# Reading a nanobody interface with a DUF4314 protein

The target is a DUF4314 domain-containing protein from Clostridia, and the sequence used here may be a single domain of it.

Target sequence: MQFPSESYLEQLRKQYPKGTKLQLLSMRNETYPILPGTVGEVTHIDDAGSIHMRWENGSSLALIPEIDSFQTVSEAKK

Starting nanobody (VHH): QVQLVESGGGLVQAGGSLRLSCAASGFTVSNSTVGWYRQAPGKQRELVAAIFASGFLLYADFVEGRFTISRGNAKNTVYLQMNSLSVEDTAVYYCATNQLDPSGGSYIYWGQGTQVTVSS

Here is the predicted structure of the unmutated complex.
Amino acid sequence: MQFPSESYLEQLRKQYPKGTKLQLLSMRNETYPILPGTVGEVTHIDDAGSIHMRWENGSSLALIPEIDSFQTVSEAKK
Amino acid sequence: QVQLVESGGGLVQAGGSLRLSCAASGFTVSNSTVGWYRQAPGKQRELVAAIFASGFLLYADFVEGRFTISRGNAKNTVYLQMNSLSVEDTAVYYCATNQLDPSGGSYIYWGQGTQVTVSS
């Protein structure tokens, strides 16, 4: 069983709650990649620690926080 | 079969303007994600601007309102209008598309790039 600890999952869900806007910076070697810089919104974090996304390009590719590089989109003025 | 060809680069004085074109074939720009990227010597390739199939526009922070991305659907071309250029904008500019297929595949295609050189 290769699940993250409960405290790690709690921290991820606290940091990246549903609706958080993220921008991809780089991702792992992926068969079906998406363009760097694509923005999207978190839908949920699963028990394996993957961050599930709804990307603006239409993809639902999940992020792996330990491997992929991404950033929170700063809140625009207001 | 998917192909992107950039054009419109060149040498320009600081404060000047250029319009880059990304001519697409093998797909339709009006319903696709297309982005402009740039790479300066010794730096990583970075996003400049993107237009998504939905029409949503995204600009990198360094653009600061100086550039505008748009689609020319009749010519199947994506443009980058670049105003108020500075030497920091000197780079090779690439366009790219992220094509999704109905089975869930996602594919990235890059153009060859066009050089933009801003002299002071």
């Amino acid at each position: 069983m290769q699940f993250p600890s409960e405290s790690y999952l709690e921290q991820l869900r606290k940091q990246y709650p549903k609706g958080t806007k993220l921008q991809l910076l780089s991702m792992r070697n992926e068969t079906y990649p998406i363009l760097p810089g694509t923005v999207g919104e978190v839908t949920h974090i699963d028990d394996a620690g993957s961050i599930h996304m709804r990307w603006e390009n239409g993809s639902s590719l999940a992020l792996i926080p330990e491997i992929d590089s991404f950033q929170t989109v700063s809140e625009a003025k207001k | 079969q998917v192909q992107l060809v950039e054009s419109g680069g060149g040498l320009v004085q600081a404060g000047g303007s250029l319009r880059l074109s990304c001519a697409a074939s093998g797909f339709t720009v009006s319903n696709s994600t297309v982005g402009w990227y740039r790479q300066a010597p010794g730096k990583q390739r970075e996003l400049v601007a993107a237009i998504f199939a939905s029409g949503f526009l995204l600009y990198a922070d360094f653009v600061e309102g100086r550039f505008t991305i748009s689609r020319g659907n009749a010519k199947n071309t994506v443009y980058l209008q670049m105003n108020s250029l500075s030497v920091e904008d000197t780079a090779v500019y690439y366009c790219a598309t992220n094509q999704l297929d109905p089975s869930g595949g996602s594919y990235i295609y890059w153009g060859q790039g066009t050089q933009v050189t801003v002299s002071s």

The site centres on the target loop from Tyr32 to Pro36, the strand from Gly37 to Val39, and another loop from Glu56 to Ser59. It mixes nonpolar side chains with polar groups available for hydrogen bonding. In the starting design, target Leu35 is surrounded by the binder's framework residues Tyr37 and Trp110 and by Ala96, Asn98 and Ile108 of CDR3, the third of its variable loops. CDR1 and CDR2 meet the strand and the Glu56 loop between them.

Numbering runs sequentially along each chain and follows no antibody scheme. Every structure and binding outcome described here is computed, not measured. Each trial makes substitutions in the incumbent, the best design so far.

## Trial 1

Glycine 105 to glutamate adds a charged side chain in CDR3, where the binder only grazes target Tyr32. The variant is predicted to bind worse than the start. It has no reliable modelled placement, so contacts cannot explain the loss.

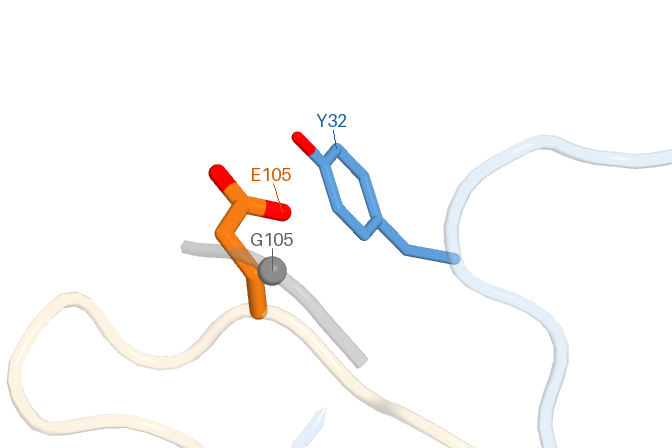
Glycine 105 to glutamate beside target Tyr32, with the old residue gray, the new one orange and the target's residues blue. In every panel, a dashed line is a polar contact in that particular model; the text goes by what most predictions agree on, which may be fewer bonds.

## Trial 2

Asparagine 98 to glutamate is paired with glycine 105 to tyrosine, near target Tyr32. Binder Asn98 rests against target Ile34 and Leu35 and hydrogen-bonds to Asn57 and the Leu35 backbone. The pair is inferior by the score, and its position on the target is uncertain. Glutamate lacks asparagine's side-chain hydrogen-bond donor, which may matter, though either substitution could be responsible.

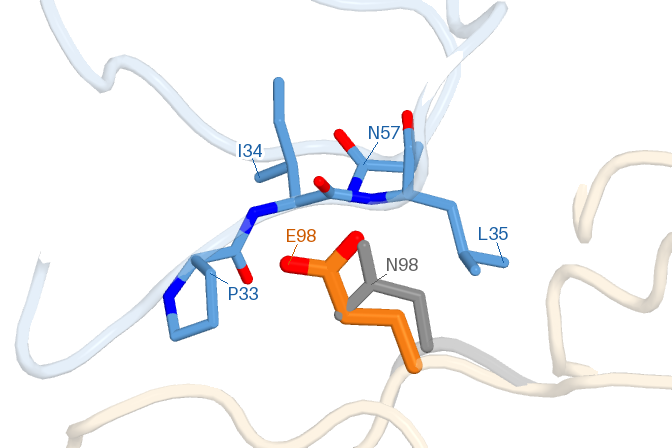
Asparagine 98 to glutamate, overlaid on the earlier pose, with target Pro33, Ile34, Leu35 and Asn57.

## Trial 3

Threonine 33 to asparagine alters a CDR1 contact with target Asn57, while isoleucine 108 to phenylalanine alters a CDR3 contact with target Pro33, Ile34 and Leu35. Together they are predicted to bind worse. No dependable complex emerges, so a poor fit of the larger ring is only a guess.

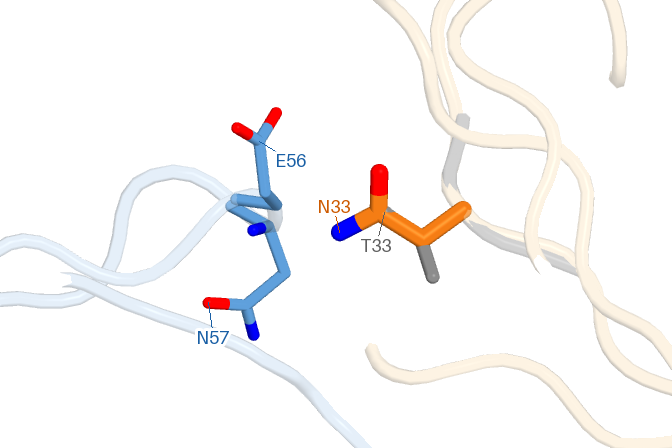
Threonine 33 to asparagine, overlaid on the earlier pose, with target Glu56 and Asn57.

## Trial 4

In CDR2, serine 54 to lysine accompanies leucine 58 to asparagine. The serine brushes target Glu56, and the leucine lies against target Val39. By the score, the variant is inferior. Its pose is unresolved, but losing a nonpolar partner for Val39 could contribute.

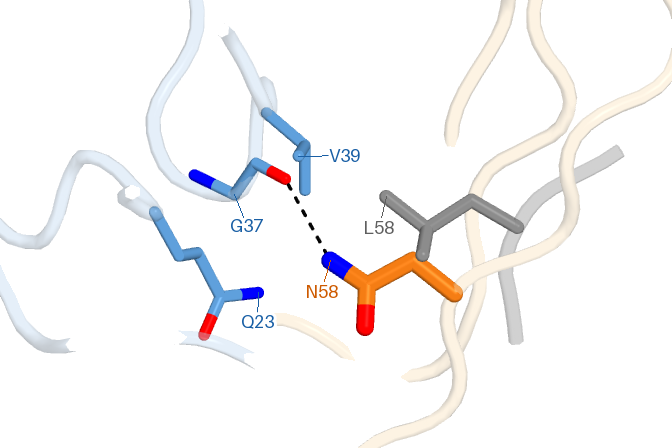
Leucine 58 to asparagine, with target Gln23, Gly37 and Val39.

## Trial 5

Leucine 100 to arginine changes the CDR3 residue covering target Gly58 and Ser59. This design is predicted to bind worse and cannot be placed with confidence. A long, charged side chain may suit that loop less well than compact leucine.

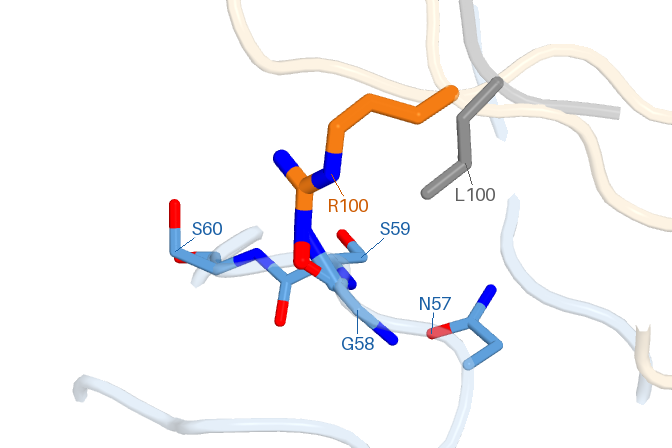
Leucine 100 to arginine, with target Asn57 through Ser60.

## Trial 6

Phenylalanine 56 to glycine and tyrosine 107 to arginine remove rings that touch target Glu56 and Tyr32, respectively. The result is inferior by the score, leaving the start as incumbent. Without a trustworthy pose, lost packing and a more flexible CDR2 remain possibilities only.

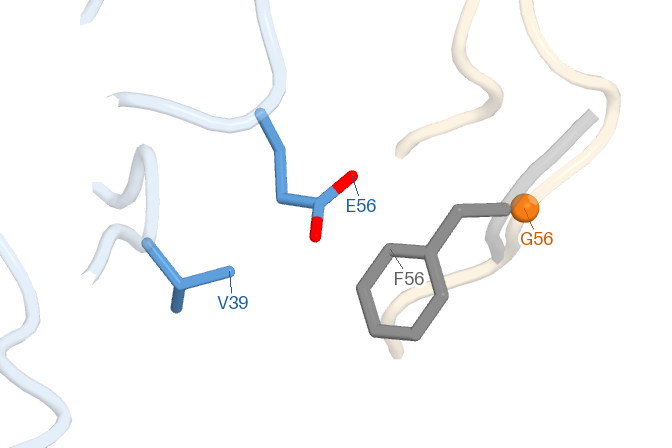
Phenylalanine 56 to glycine, overlaid on the earlier pose, with target Val39 and Glu56.

## Trial 7

Phenylalanine 52 to serine removes a CDR2 ring that touches target Thr38, Glu56 and Asn57. The variant is predicted to bind far better and becomes the incumbent.

The binder shifts, bringing Ser52 against target Val39. Binder Thr33 now meets target Leu35 and Thr38, hydrogen-bonding to the latter. In exchange, binder Tyr37 loses its hydrogen bond to the target Pro36 backbone, Phe56 leaves target Glu56, and Ala96 leaves target Leu35. The bulky ring probably obstructed this arrangement: a residue can make contacts and still hold its neighbours away from better ones.

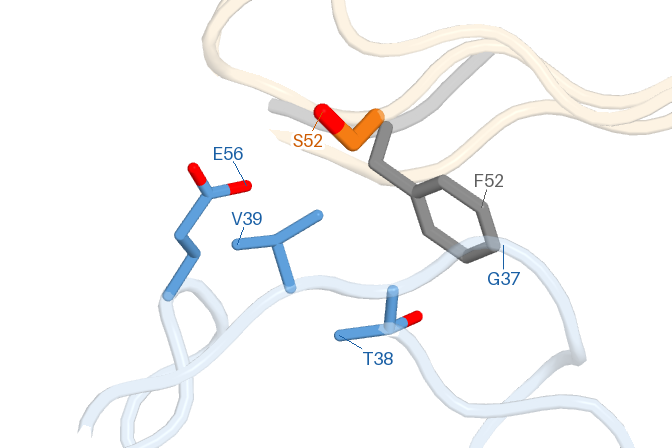
Phenylalanine 52 to serine, with the old binder overlaid on the new pose, beside target Gly37, Thr38, Val39 and Glu56.

## Trial 8

Glycine 105 to glutamate is tried on the Ser52 design, where the glycine still just skims target Tyr32. Predicted binding is essentially unchanged, and the incumbent stays. Glu105 packs against Tyr32 while binder Ser106 loses that contact, perhaps an even trade. Comparison with trial 1 shows that a substitution's effect depends on its background.

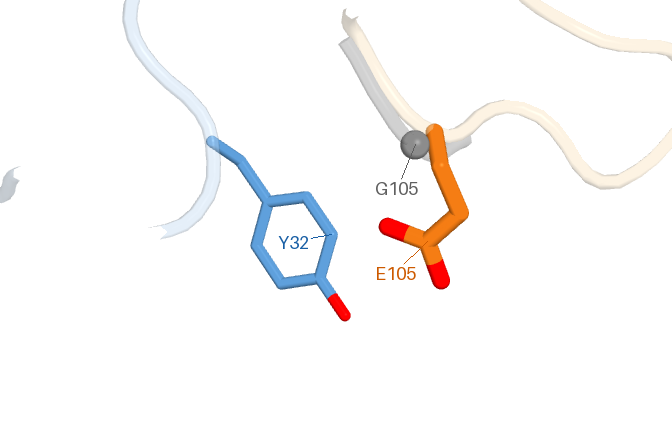
Glycine 105 to glutamate, with target Tyr32.

## Trial 9

Threonine 33 to valine swaps a hydroxyl for a methyl in a residue that touches target Leu35 and hydrogen-bonds to Thr38. The score is about level, so threonine is kept. Valine loses the bond but contacts target Gly37 as well as Leu35 and Thr38, suggesting that similar shape and added packing compensate.

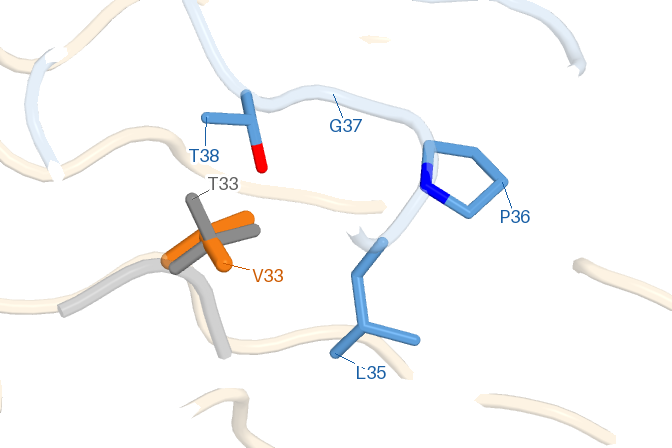
Threonine 33 to valine, with target Leu35 through Thr38.

## Trial 10

Leucine 58 to phenylalanine comes with threonine 97 to serine. In the incumbent, the leucine sits against target Leu25, Pro36 and Gly37, while the threonine scarcely reaches target Leu35. This pair is predicted to bind far worse.

Phe58 keeps only Leu25, and the backbone of binder Leu57 loses a hydrogen bond to target Gln23. Ser97 remains peripheral, making the rigid ring the likelier cause, although it is not tested alone.

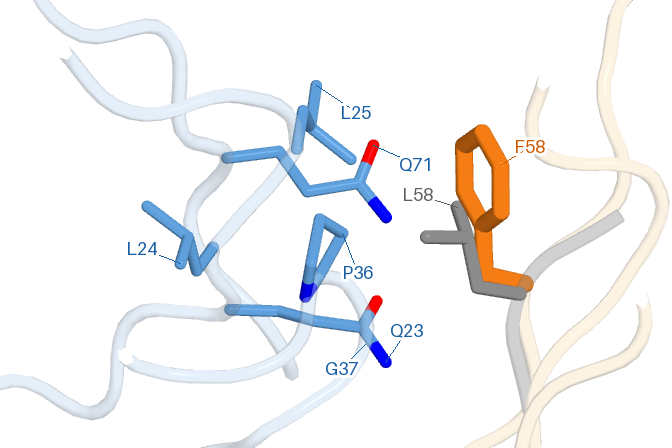
Leucine 58 to phenylalanine, with target residues including Gln23, Leu25, Pro36 and Gly37.

## Trial 11

Alanine 53 to tyrosine enlarges a CDR2 residue that touches target Glu56 and hydrogen-bonds to it through the binder backbone. The variant proves inferior by the score. Tyr53 keeps the packing but not the bond, and binder Ala96 regains target Leu35. The larger side chain may disturb how CDR2 settles.

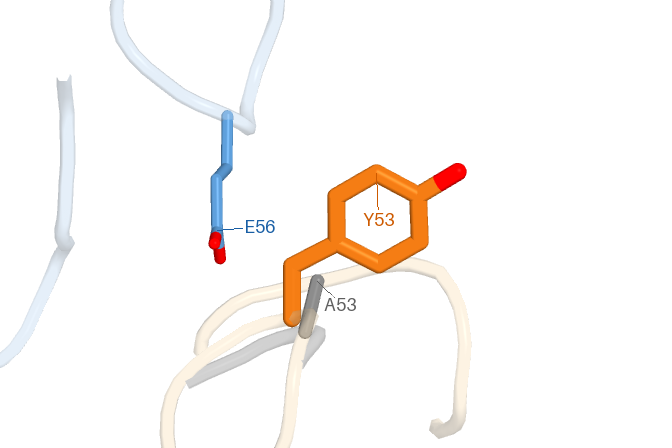
Alanine 53 to tyrosine, with target Glu56.

## Trial 12

Phenylalanine 56 to tyrosine is combined with leucine 57 to isoleucine. The phenylalanine contacts target Val39, Val73, Ser74, Glu75 and Lys78, and the leucine's backbone bonds to target Gln23. The variant is predicted to bind about equally well and is not retained. Tyr56 holds Val39, Val73 and Lys78, whereas Ile57 loses the bond and only grazes target Gln23 and Lys77. The substitutions may each be neutral or may cancel.

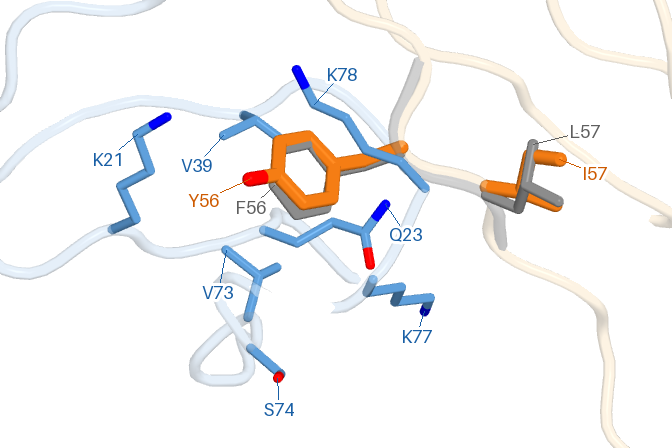
Phenylalanine 56 to tyrosine and leucine 57 to isoleucine, with target residues including Gln23, Val39, Val73, Lys77 and Lys78.

## Trial 13

Phenylalanine 56 to tyrosine now accompanies glycine 105 to threonine. The phenylalanine lies between target Val39 and the target's C-terminal stretch, and the glycine is at the edge of target Tyr32. Superior by the score, this design becomes the incumbent with both substitutions.

Tyr56 contacts target Val39, Val73 and Lys78, Thr105 rests on Tyr32, and binder Leu57 gains a backbone-to-backbone hydrogen bond with target Lys77. Either end of the interface could supply the gain, since neither substitution is isolated.

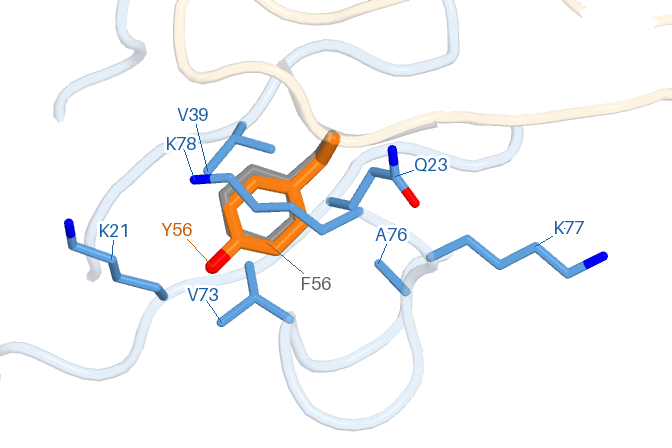
Phenylalanine 56 to tyrosine, with target residues including Val39, Val73, Lys77 and Lys78.

## Trial 14

Tyrosine 56 to histidine changes the ring lying against target Val39, Val73 and Lys78. Binding is predicted to be far worse. His56 keeps the valines but loses Lys78. Backbone hydrogen bonds also vanish from binder Ser54 to target Lys78 and from binder Leu57 to target Gln23 and Lys77, although binder Ala96 regains target Leu35. The smaller, more polar ring apparently supports the surrounding network less well.

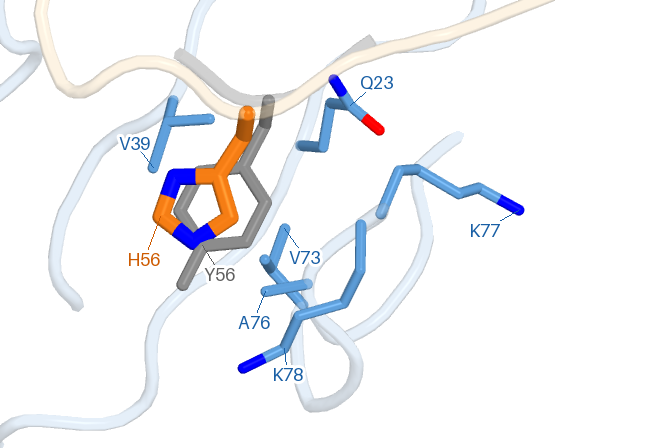
Tyrosine 56 to histidine, with target residues including Gln23, Val39, Val73, Lys77 and Lys78.

## Trial 15

Threonine 33 to methionine and alanine 53 to tyrosine enlarge residues that meet target Leu35 and Thr38, and target Glu56, respectively. The combination is far inferior by the score.

Met33 adds target Gly37 but loses the Thr38 hydrogen bond, while Tyr53 this time keeps its backbone bond to Glu56. Elsewhere, new contacts form with target Asn57 and the Pro36 backbone, but binder Leu58 leaves Pro36, and binder Leu57 and Asn98 lose their bonds to target Gln23 and Pro33, respectively. Added bulk plausibly unsettles the wider fit.

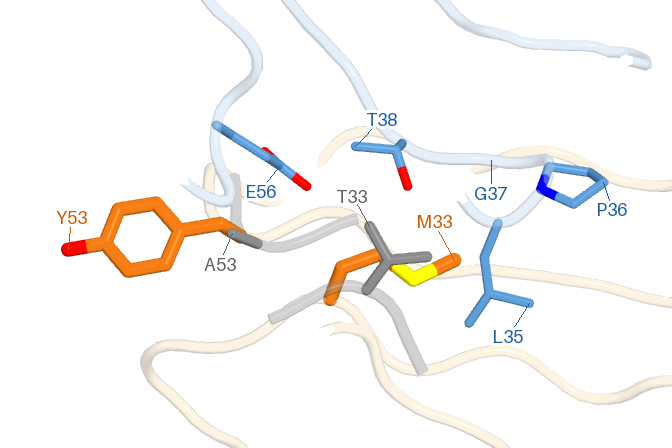
Threonine 33 to methionine and alanine 53 to tyrosine, with target Leu35 through Thr38 and Glu56.

## Trial 16

Tyrosine 56 to threonine puts a short side chain where the ring spans target Val39, Val73 and Lys78. The variant is predicted to bind worse. Thr56 reaches only Val39, and binder Ser54 loses its backbone bond to Lys78. Reach seems useful here, but size alone cannot explain why histidine fares more poorly still.

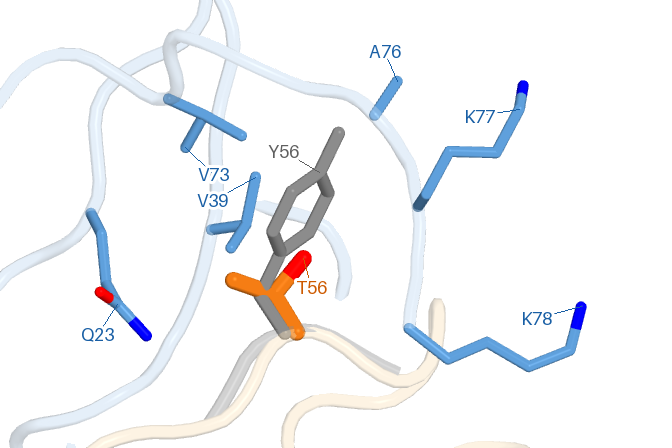
Tyrosine 56 to threonine, with target residues including Val39, Val73 and Lys78.

## Trial 17

Serine 52 to glutamine is paired with asparagine 98 to phenylalanine. The serine touches target Val39, while the asparagine lies along target Ile34 and Leu35 and bonds to the backbones of Pro33 and Leu35. By the score the variant is far inferior, and it has no reliable pose. Glutamine may crowd position 52, and phenylalanine's side chain cannot supply those bonds, but their effects are not separated.

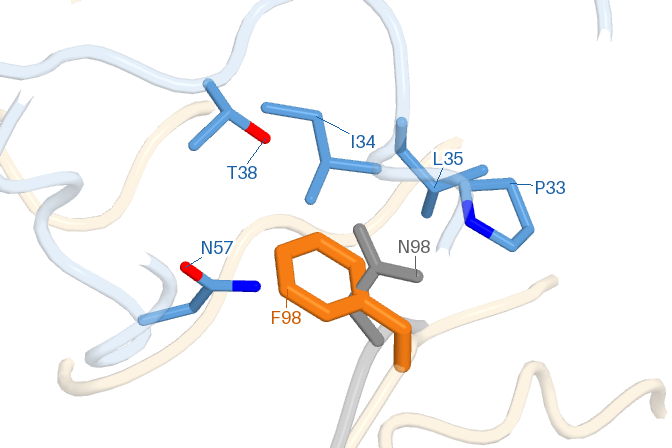
Asparagine 98 to phenylalanine, overlaid on the earlier pose, with target Pro33 through Leu35, Thr38 and Asn57.

## Trial 18

Serine 52 to phenylalanine and asparagine 98 to serine alter the same contacts, at target Val39 and Pro33 through Leu35. The design is predicted to bind far worse, with its placement uncertain. Trial 7 suggests that restoring the ring could account for this, so little can be concluded about Ser98.

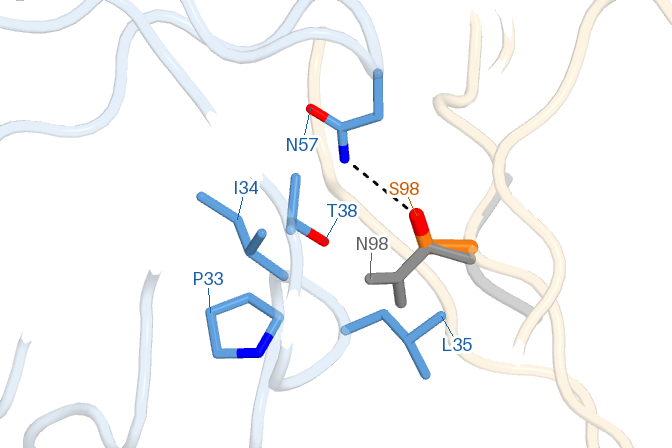
Asparagine 98 to serine, with target Pro33 through Leu35, Thr38 and Asn57.

## Trial 19

Leucine 58 to histidine joins leucine 100 to histidine. The first leucine covers target Leu25, Pro36 and Gly37, and the second covers target Asn57 and Gly58. The result is far inferior by the score.

His100 adds target Ser59 and binder Asn98 bonds to Asn57, but His58 retains only Leu25, and CDR2 loses its hydrogen bonds to target Lys77 and Lys78 and its Tyr56 contact with Lys78. The resemblance to trial 10 suggests, without isolating it, that rings fit position 58 poorly.

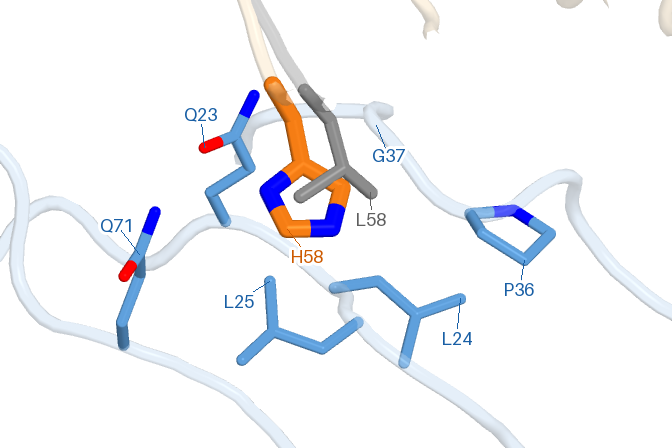
Leucine 58 to histidine, with target residues including Gln23, Leu25, Pro36 and Gly37.

## The final design and what the target wants

The best design is that of trial 13, which is predicted to bind far better than the start and has a confidently modelled interface. It carries phenylalanine 52 to serine, phenylalanine 56 to tyrosine and glycine 105 to threonine.

Final nanobody: QVQLVESGGGLVQAGGSLRLSCAASGFTVSNSTVGWYRQAPGKQRELVAAISASGYLLYADFVEGRFTISRGNAKNTVYLQMNSLSVEDTAVYYCATNQLDPSGTSYIYWGQGTQVTVSS

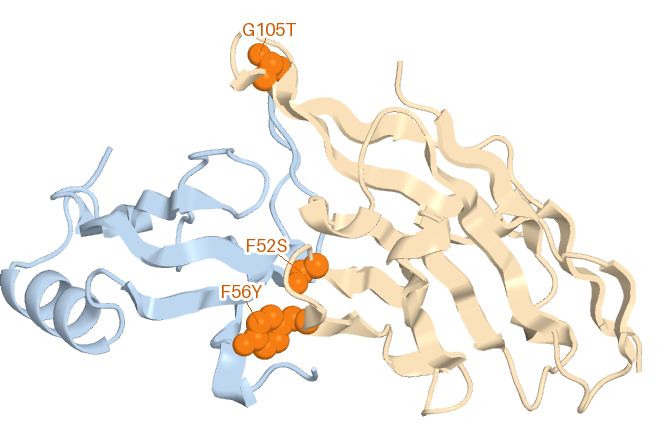
The final complex, with the target pale blue, the binder pale orange and side chains that differ from the start as orange spheres.

The predictions favor a closely fitting CDR2. The clearest preference is for small serine over phenylalanine at binder position 52. Around it, they favor alanine at 53 beside target Glu56, tyrosine or phenylalanine at 56 across target Val39, Val73 and Lys78, and leucine at 58 against target Leu25, Pro36 and Gly37. These side chains appear to position the binder backbone for hydrogen bonds to target Gln23, Glu56, Lys77 and Lys78.

Near target Leu35, binder position 33 accepts a compact, branched threonine or valine. In CDR3, the favored design keeps Asn98 bonded to the target backbone, with nonpolar Leu100 and Ile108 alongside and Thr105 on target Tyr32, though the evidence for Asn98, Thr105 and Ile108 comes from paired substitutions.

The predictions argue against bulk at 52 or 53, histidine or threonine at 56, arginine at 100 and, less certainly, rings at 58. They favor side chains that let the neighbouring backbone settle against the target.